# Side-chain requirements for a nanobody against an archaeal MIP18 family-like protein

A glutamate on a β-strand places a negative charge at the heart of the site examined here, beside a stretch of accessible backbone and a helix carrying basic, polar and aliphatic side chains. The target is an archaeal MIP18 family-like domain-containing protein, and the binder is a nanobody. All structures and outcomes come from computer predictions evaluated at the interface, not from measurements.

Target sequence: MSMRQKRLQRRVLNVIRGWNDAHGTPLQNLIEGMEISDDATLTLHVCPSRPHCPCCLYDLQNLRENLLNTKGVERVQLEIVGIPDASRWTRTLNEE

Starting nanobody: QLQLVESGGGLVQAGGSLRLSCTASGRINDMGWFRQGPGKEREFVASISRSGDSTYYADSVKGRFTISRDNAKNTLYLQMNSLKSEDTAVYYCAKIIRLIGTDAPPSPWLVTVWGKGTRVTVSS

Predicted complex (target, then binder):
């Protein structure tokens, strides 16, 4: 893990710490895993607090946009895990 | 909201053993223990995956400490054997974000939920 990647990890986590979902849950509590590739692609594994709530999808889309505006992040992928509809959420969140 | 409560700390003589417990109020995937000694920064001790198949230990505790968990009880354990004065610290239970594609030890920056800590004092 390069020093650049470690600095980027800290910057990303600081951005996430400022956000709660619509139900008052800190978004950092929904993050199960993180990967930052050498090409500055950020991948987060996320388990939404409510698997059928449209508000949670909107909250995650807003987080993704904010992360894309973060210095050193070129791409953001949100991989939804731990819910029955994970594949559809993943497609929807990562479409541009 | 997720809470982590540690117990099992205390005073023990060098060479002795303690077992720490941490009860979580809900399901957690990756968990671990960190510690903070007097005048030191919080440092990684051990981590474990939800299945228990992946464990990692700091070099300073490897061979002496064993991390385990009981998912039915939402409880994480740390068995500490052959204790040394250098092990004196406040021990914190933690929910950890997994770094995918690396085997580097977790830094405190990857912790999203901390317990309040339990004190371990090892007398010489």
């Amino acid at each position: 893990m390069s020093m650049r990647q470690k600095r980027l990890q800290r910057r990303v986590l600081n951005v996430i710490r400022g956000w709660n979902d619509a139900h008052g849950t800190p978004l950092q509590n929904l993050i199960e895993g993180m990967e930052i590739s050498d090409d500055a692609t950020l991948t987060l594994h996320v388990c939404p607090s409510r698997p059928h709530c449209p508000c949670c999808l909107y909250d995650l889309q807003n987080l993704r946009e904010n992360l894309l505006n973060t210095k050193g992040v070129e791409r953001v992928q949100l991989e939804i895990v731990g819910i029955p509809d994970a594949s559809r959420w993943t497609r929807t969140l990562n479409e541009e | 909201q997720l809470q982590l409560v540690e117990s099992g700390g205390g005073l023990v003589q060098a060479g002795g053993s303690l077992r720490l417990s941490c009860t979580a109020s809900g399901r957690i995937n990756d968990m671990g223990w960190f510690r903070q000694g007097p005048g030191k920064e919080r440092e990684f001790v051990a981590s474990i995956s939800r299945s228990g198949d992946s464990t990692y230990y700091a070099d300073s505790v490897k061979g002496r400490f064993t991390i385990s968990r009981d998912n039915a009880k939402n409880t994480l354990y740390l068995q500490m054997n052959s204790l040394k004065s250098e092990d004196t610290a406040v021990y914190y239970c933690a929910k950890i974000i997994r770094l995918i594609g690396t085997d580097a030890p977790p830094s405190p920056w990857l912790v999203t939920v901390w317990g309040k800590g339990t004190r371990v004092t090892v007398s010489s």

Residues are numbered sequentially along each chain, not by an antibody scheme. At the start, binder residues 97 to 100 lie along the target's strand, and binder Trp109 rests against the helix. Each step mutates the template, meaning the best nanobody so far, which changes only when a variant improves on it.

Step 1. Arg98Lys, Leu99Arg and Trp109Tyr together are predicted to bind more weakly than the template. Originally, Arg98 pairs its backbone with target Glu32 and Met34, Leu99 contacts target Met1 and Gln9, and Trp109 lies against target Arg10 and Arg17. The variant cannot be placed reliably, so no single mutation can be blamed.

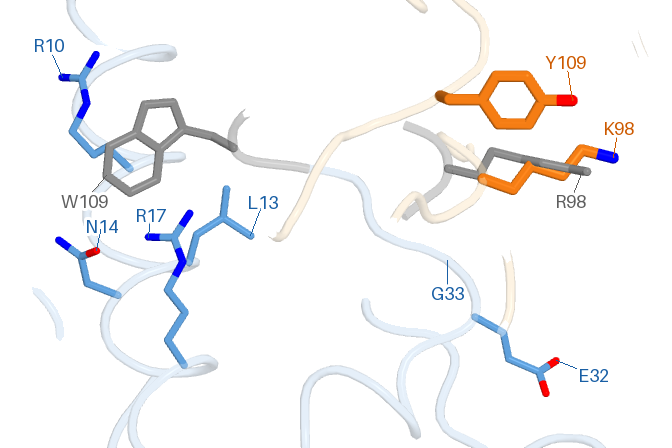
Arg98Lys and Trp109Tyr near target Arg10, Arg17 and Glu32, with old side chains gray, new ones orange and target residues blue. Throughout, dashed lines are the polar contacts of just the one model drawn; the text follows the consensus of the predictions, so the two can differ.

Step 2. With Leu99Pro, Trp109Tyr and Thr112Gly, predicted binding weakens. Proline restricts the backbone, while glycine removes the side chain that rests on target Gln28. Either could unsettle the binding loop, but the modelled complex is too uncertain to show this.

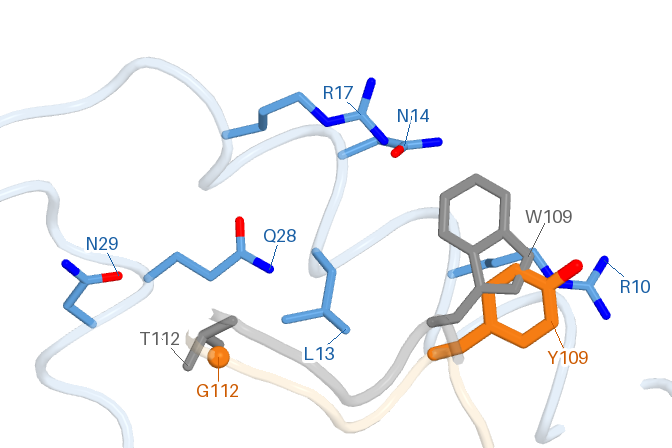
Trp109Tyr and Thr112Gly with target Arg10, Arg17 and Gln28.

Step 3. The Ile100Phe and Thr102Met variant is predicted to bind more weakly. Ile100 fits against target Gly33, Met34, Glu35 and His45, whereas Thr102 has no consistent partner. An aromatic ring may fit poorly at position 100, although no dependable pose confirms it.

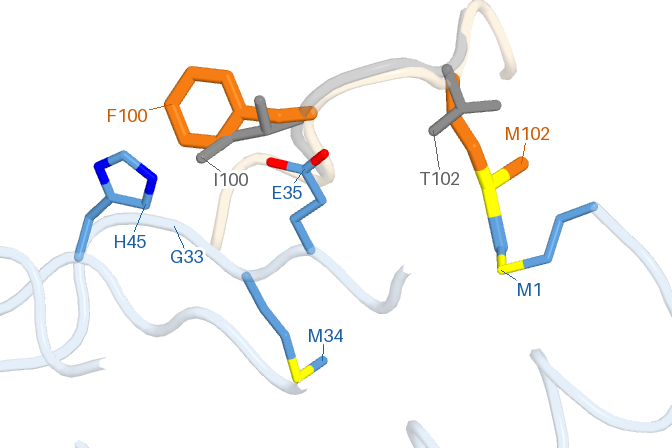
Ile100Phe and Thr102Met with target Met1, Met34 and His45.

Step 4. Asn29Asp with Ile96Arg gives weaker predicted binding. Binder Asn29 hydrogen-bonds to target Glu32, which Ile96 only grazes. Aspartate would bring like charges together, a plausible penalty, but the new contacts are unresolved and the arginine may also contribute.

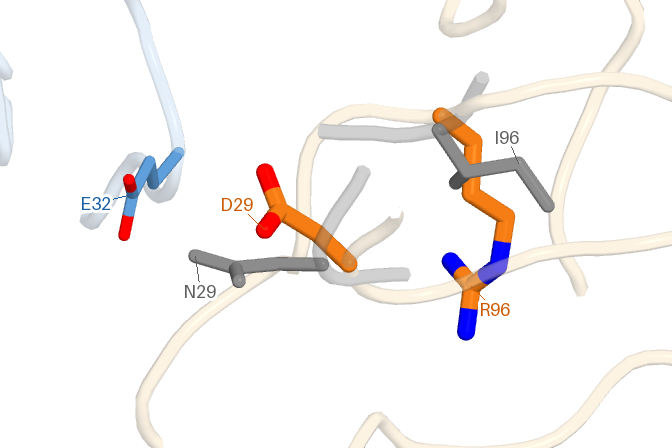
Asn29Asp and Ile96Arg beside target Glu32.

Step 5. Combining Asn29Gln, Ile97Val and Leu110Glu yields a nanobody predicted to bind more weakly. Glutamine lengthens a partner of target Glu32, valine shortens a side chain lying on target Ile31, Gly33 and Met34, and glutamate adds charge near target Leu13. Without a trustworthy pose, these remain candidate causes.

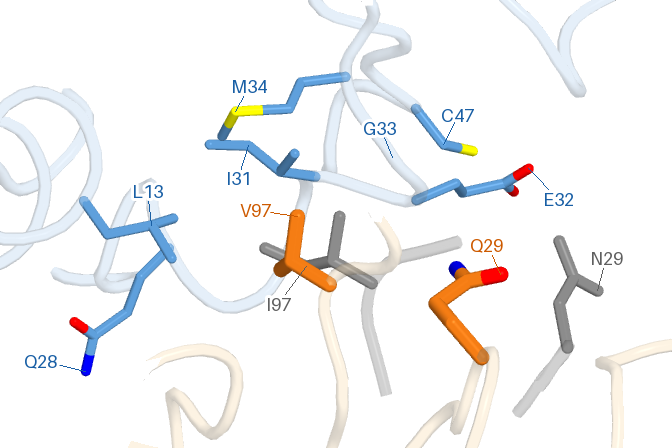
Ile97Val and Asn29Gln with target Ile31, Glu32 and Met34.

Step 6. Ala104Glu with Thr112Ala is predicted to bind more tightly, and both mutations enter the template. Ala104 has no stable contact, but Glu104 forms a salt bridge with target Lys6 and a hydrogen bond to the backbone of target Met1. Position 112 shifts from target Gln28 to target Asn29, and binder Lys95 gains a salt bridge to target Glu32. Better charge pairing is a likely explanation, though neither mutation is tested alone.

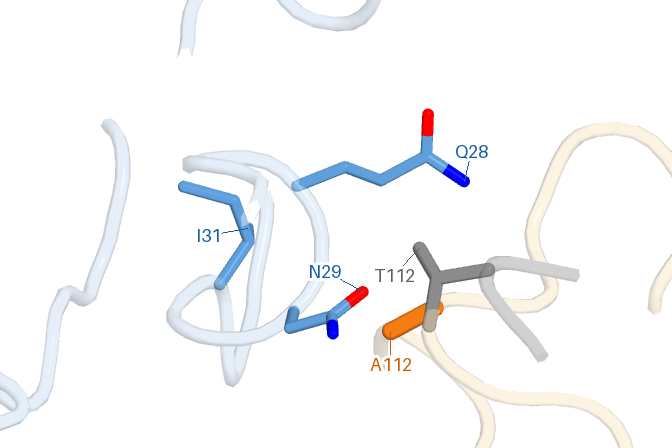
Thr112Ala with target Gln28, Asn29 and Ile31.

Step 7. Leu99Asn, Ser107Leu and Ala112Ser make predicted binding much tighter, and all are carried forward. Asn99 hydrogen-bonds to target Gln9, where leucine offers only nonpolar contact. Leu107 reaches target Lys6 from a previously unengaged position, and Ser112 returns to target Gln28. The pairing of amides at position 99 is chemically apt, but this step cannot apportion the gain.

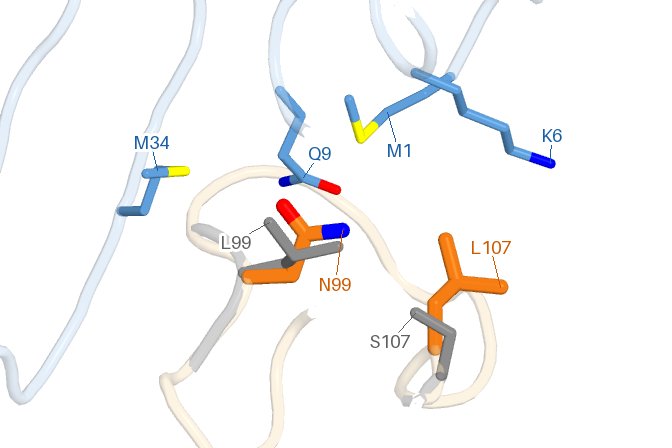
Leu99Asn and Ser107Leu with target Met1, Lys6 and Gln9.

Step 8. Ile28Thr alone is predicted to bind more tightly and joins the template. Isoleucine has no regular partner and threonine only brushes target Glu32, so the benefit appears indirect. Neighbouring binder Arg27 gains a salt bridge to Glu32 and contact with target Cys47, while binder Gln1 bonds to the backbone of target Gly24. These gains seemingly outweigh hydrogen bonds lost by binder Asn29 and Lys95.

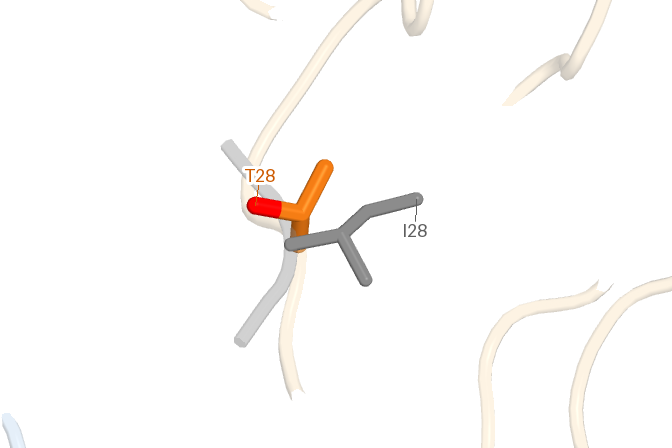
Ile28Thr, with no target residue close enough to be drawn.

Step 9. With Thr28His, Arg98Tyr and Leu107Trp, the nanobody is predicted to bind much more weakly. His28 has no steady partner, Tyr98 meets target Gln9, Leu13, Met34 and Ile36, and Trp107 meets target Arg10 and Leu13. However, position 98 loses its backbone pairing with the strand, and binder Ile100 leaves target Gly33 and His45. The added aromatic contact apparently cannot compensate for this rearrangement.

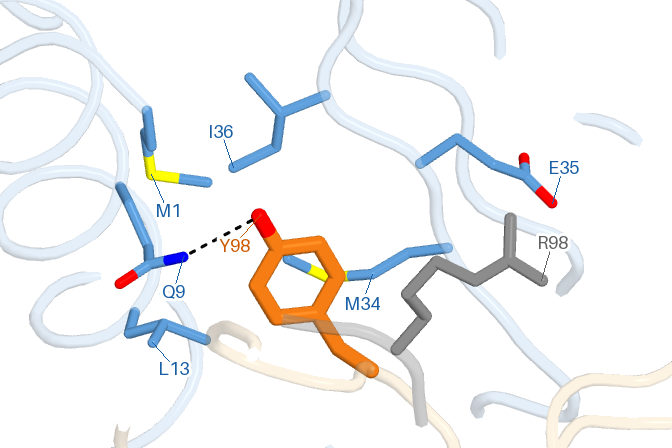
Arg98Tyr with target Gln9, Leu13, Met34 and Ile36, the old binder laid onto the new pose.

Step 10. Ile97Phe, Arg98Asn and Leu110Met sharply weaken predicted binding. Phe97 touches more of the target than isoleucine does, adding Leu13, Glu32 and Met34, and Asn98 preserves the backbone pairing. Yet binder residues 109 and 110 both lose their packing against target Gln9, suggesting that the loop sits less well on the helix.

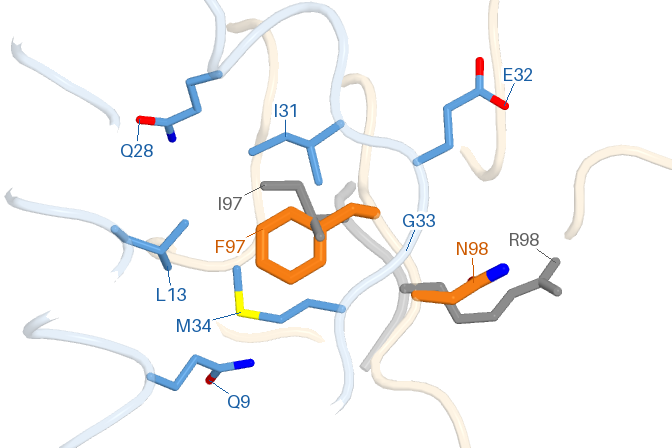
Ile97Phe and Arg98Asn with target Leu13, Ile31, Glu32 and Met34.

Step 11. The pair Ile100His and Val113Gly is predicted to bind more weakly. His100 retains the backbone hydrogen bond to target Met34 but no longer packs against it, and Gly113 gives up most of valine's contact with target Asn29. Either loss could account for the decline.

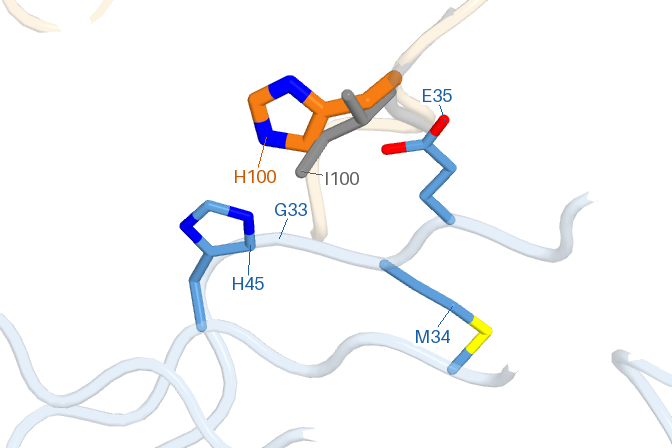
Ile100His with target Gly33, Met34, Glu35 and His45.

Step 12. For Ile97Leu, Glu104Gly and Leu110Glu, the prediction is much weaker binding. Glycine removes the carboxylate that holds target Met1 and Lys6, while the other mutations alter side chains resting on target Ile31, Gly33 and Gln9. No reliable arrangement emerges to separate these effects.

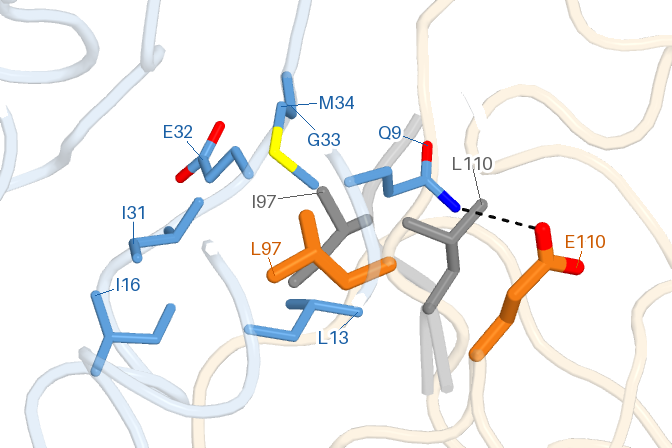
Ile97Leu and Leu110Glu with target Gln9, Leu13, Ile31 and Gly33.

Step 13. Ile100Pro is predicted to bind more weakly. Proline lacks a backbone amide hydrogen, and the bond to target Met34 disappears. Of isoleucine's contacts only target Glu35 remains, and binder Asn99 loses its bond to target Gln9. Both backbone and side chain therefore seem to matter at position 100.

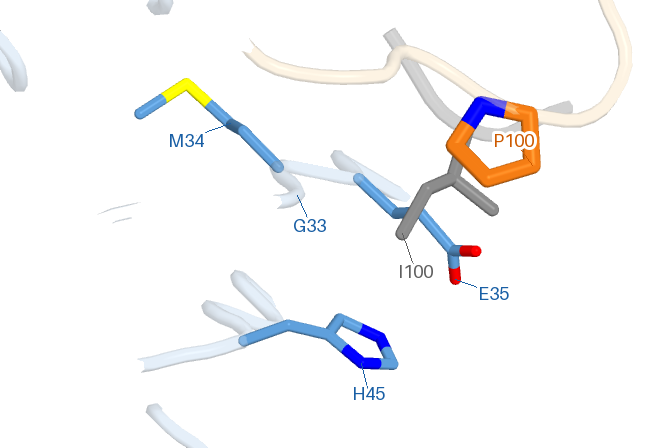
Ile100Pro with target Met34, Glu35 and His45.

Step 14. Trp109Gln leaves predicted binding about the same, and the template keeps tryptophan. Glutamine preserves the hydrogen bond to target Gln9 and the contacts with target Arg10 and Leu13, while adding bonds to Arg10 and, through its backbone, target Arg17. An aromatic ring thus appears dispensable here.

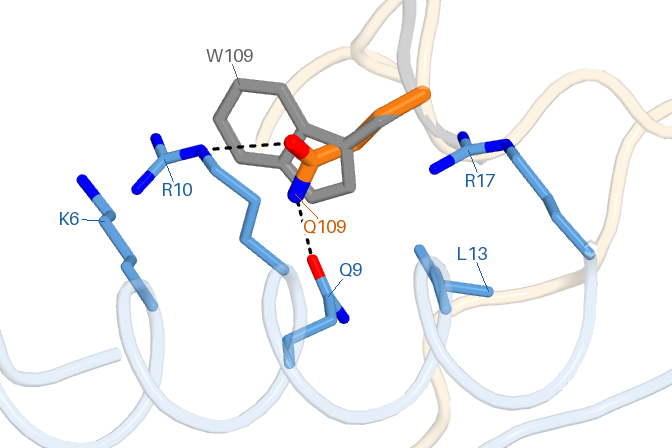
Trp109Gln with target Gln9, Arg10, Leu13 and Arg17.

Step 15. A variant carrying Arg98Met, Glu104Arg and Trp109Leu is predicted to bind far more weakly. Arg104 reverses the charge facing target Lys6, and the Leu109 side chain cannot hydrogen-bond to target Gln9. Repulsion is a reasonable inference, but the pose is uncertain, including the fate of the strand pairing at position 98.

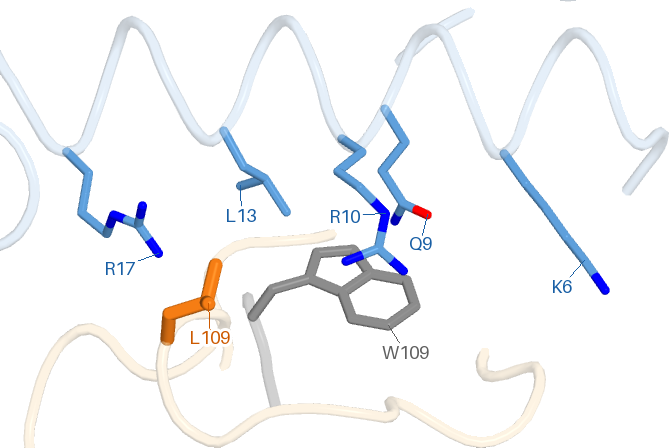
Trp109Leu with target Gln9, Arg10 and Leu13.

Step 16. Asn99Gly by itself greatly weakens predicted binding. The hydrogen bond to target Gln9 vanishes, leaving only a glancing contact with target Met34. This single mutation supports an important role for the asparagine amide, although glycine's flexibility may add to the cost.

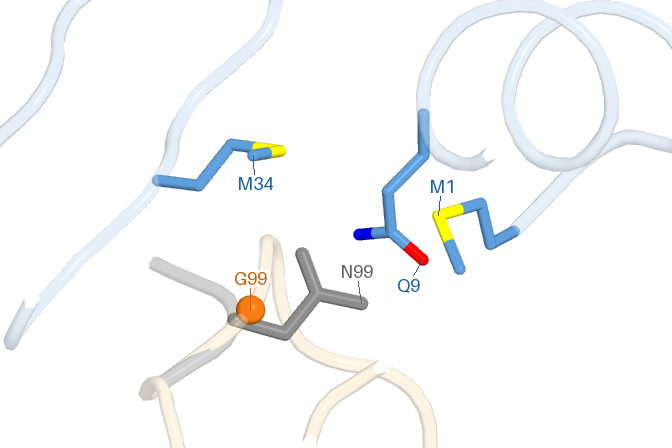
Asn99Gly with target Met1, Gln9 and Met34.

Step 17. With Arg27Trp, the nanobody is predicted to bind more weakly. Arginine forms a salt bridge with target Glu32 and lies against target Cys47, whereas tryptophan scarcely reaches either. Binder Asn29 and Arg50 also lose polar links to Glu32, so Arg27 probably supports a wider network.

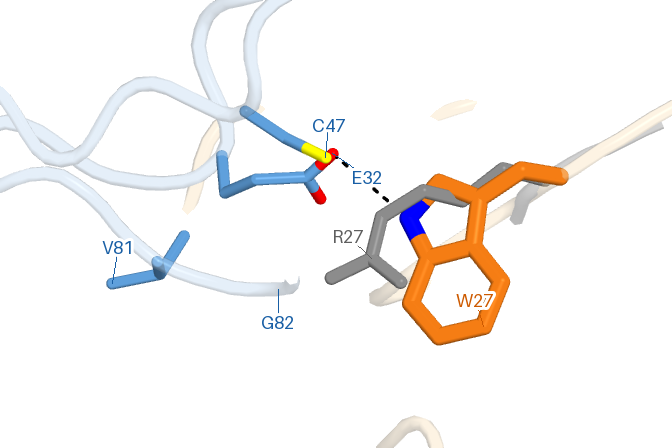
Arg27Trp with target Glu32, Cys47, Val81 and Gly82.

Step 18. Arg27Pro, Asn29His and Thr102Glu together weaken predicted binding. His29 still hydrogen-bonds to target Glu32, and Glu102 gains a bond to the backbone of target Met1. Pro27, however, abandons arginine's contacts, and binder Glu104 loses its salt bridge to target Lys6. The lost charge pairs plausibly dominate.

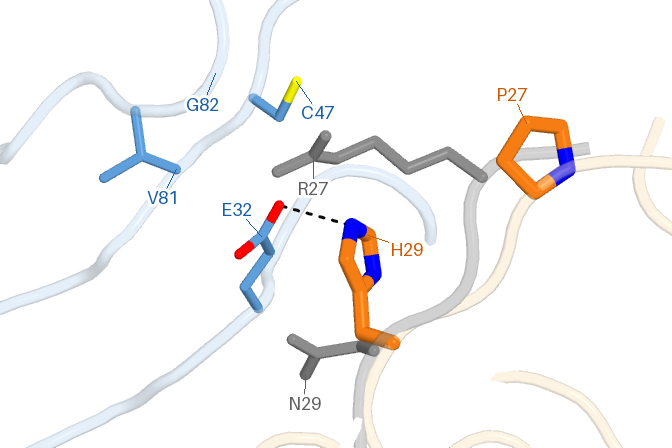
Asn29His and Arg27Pro with target Glu32 and Cys47.

Step 19. Arg98His with Leu110Ile is predicted to bind more weakly. His98 keeps the backbone pairing with target Glu32 and Met34, and Ile110 still touches target Gln9, so their own contacts do not explain the result. The loss of the bond from binder Asn99 to Gln9 offers an indirect explanation.

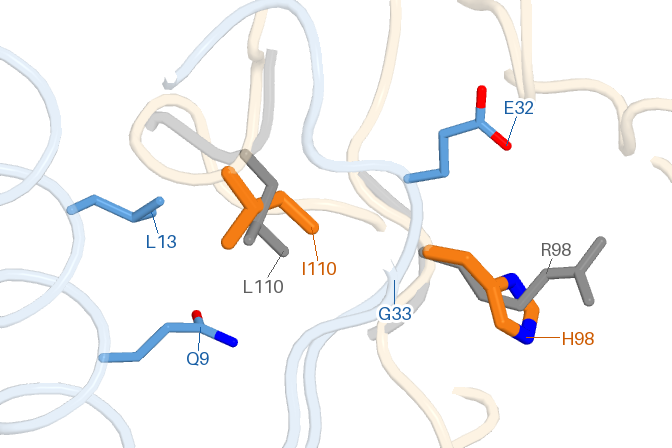
Arg98His and Leu110Ile with target Gln9, Leu13 and Glu32.

The best design overall is the template from step 8, which is predicted to bind much more tightly than the start. Relative to the starting nanobody, it carries Ile28Thr, Leu99Asn, Ala104Glu, Ser107Leu and Thr112Ser.

Final nanobody: QLQLVESGGGLVQAGGSLRLSCTASGRTNDMGWFRQGPGKEREFVASISRSGDSTYYADSVKGRFTISRDNAKNTLYLQMNSLKSEDTAVYYCAKIIRNIGTDEPPLPWLVSVWGKGTRVTVSS

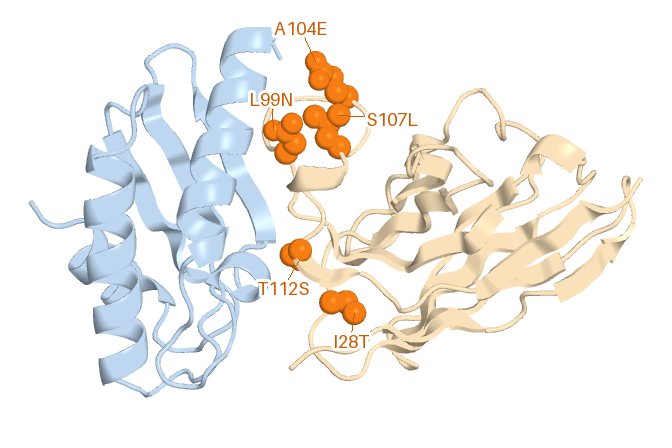
The final complex, with the target pale blue, the binder pale orange and side chains that differ from the start as orange spheres.

The predictions favour a binder that pairs its backbone at positions 98 and 100 with the target strand at Glu32 and Met34, with isoleucines at 97 and 100 supplying compact packing. Toward the helix, they favour asparagine at 99 for target Gln9 and, on the evidence of combined mutations, glutamate at 104 for target Lys6 and Met1. Target Glu32 is best served by binder Arg27, accompanied by Asn29 and Arg50 and apparently helped by Thr28. Position 109 accepts tryptophan or glutamine, both able to hydrogen-bond to target Gln9 while lying against target Arg10 and Leu13.

The clearest choices to avoid are glycine at 99, proline at 100 and tryptophan at 27. More tentatively, the predictions disfavour replacing Arg98 or Leu110, removing or reversing the charge at 104, and adding aromatic bulk along the strand, where extra contact does not ensure tighter predicted binding.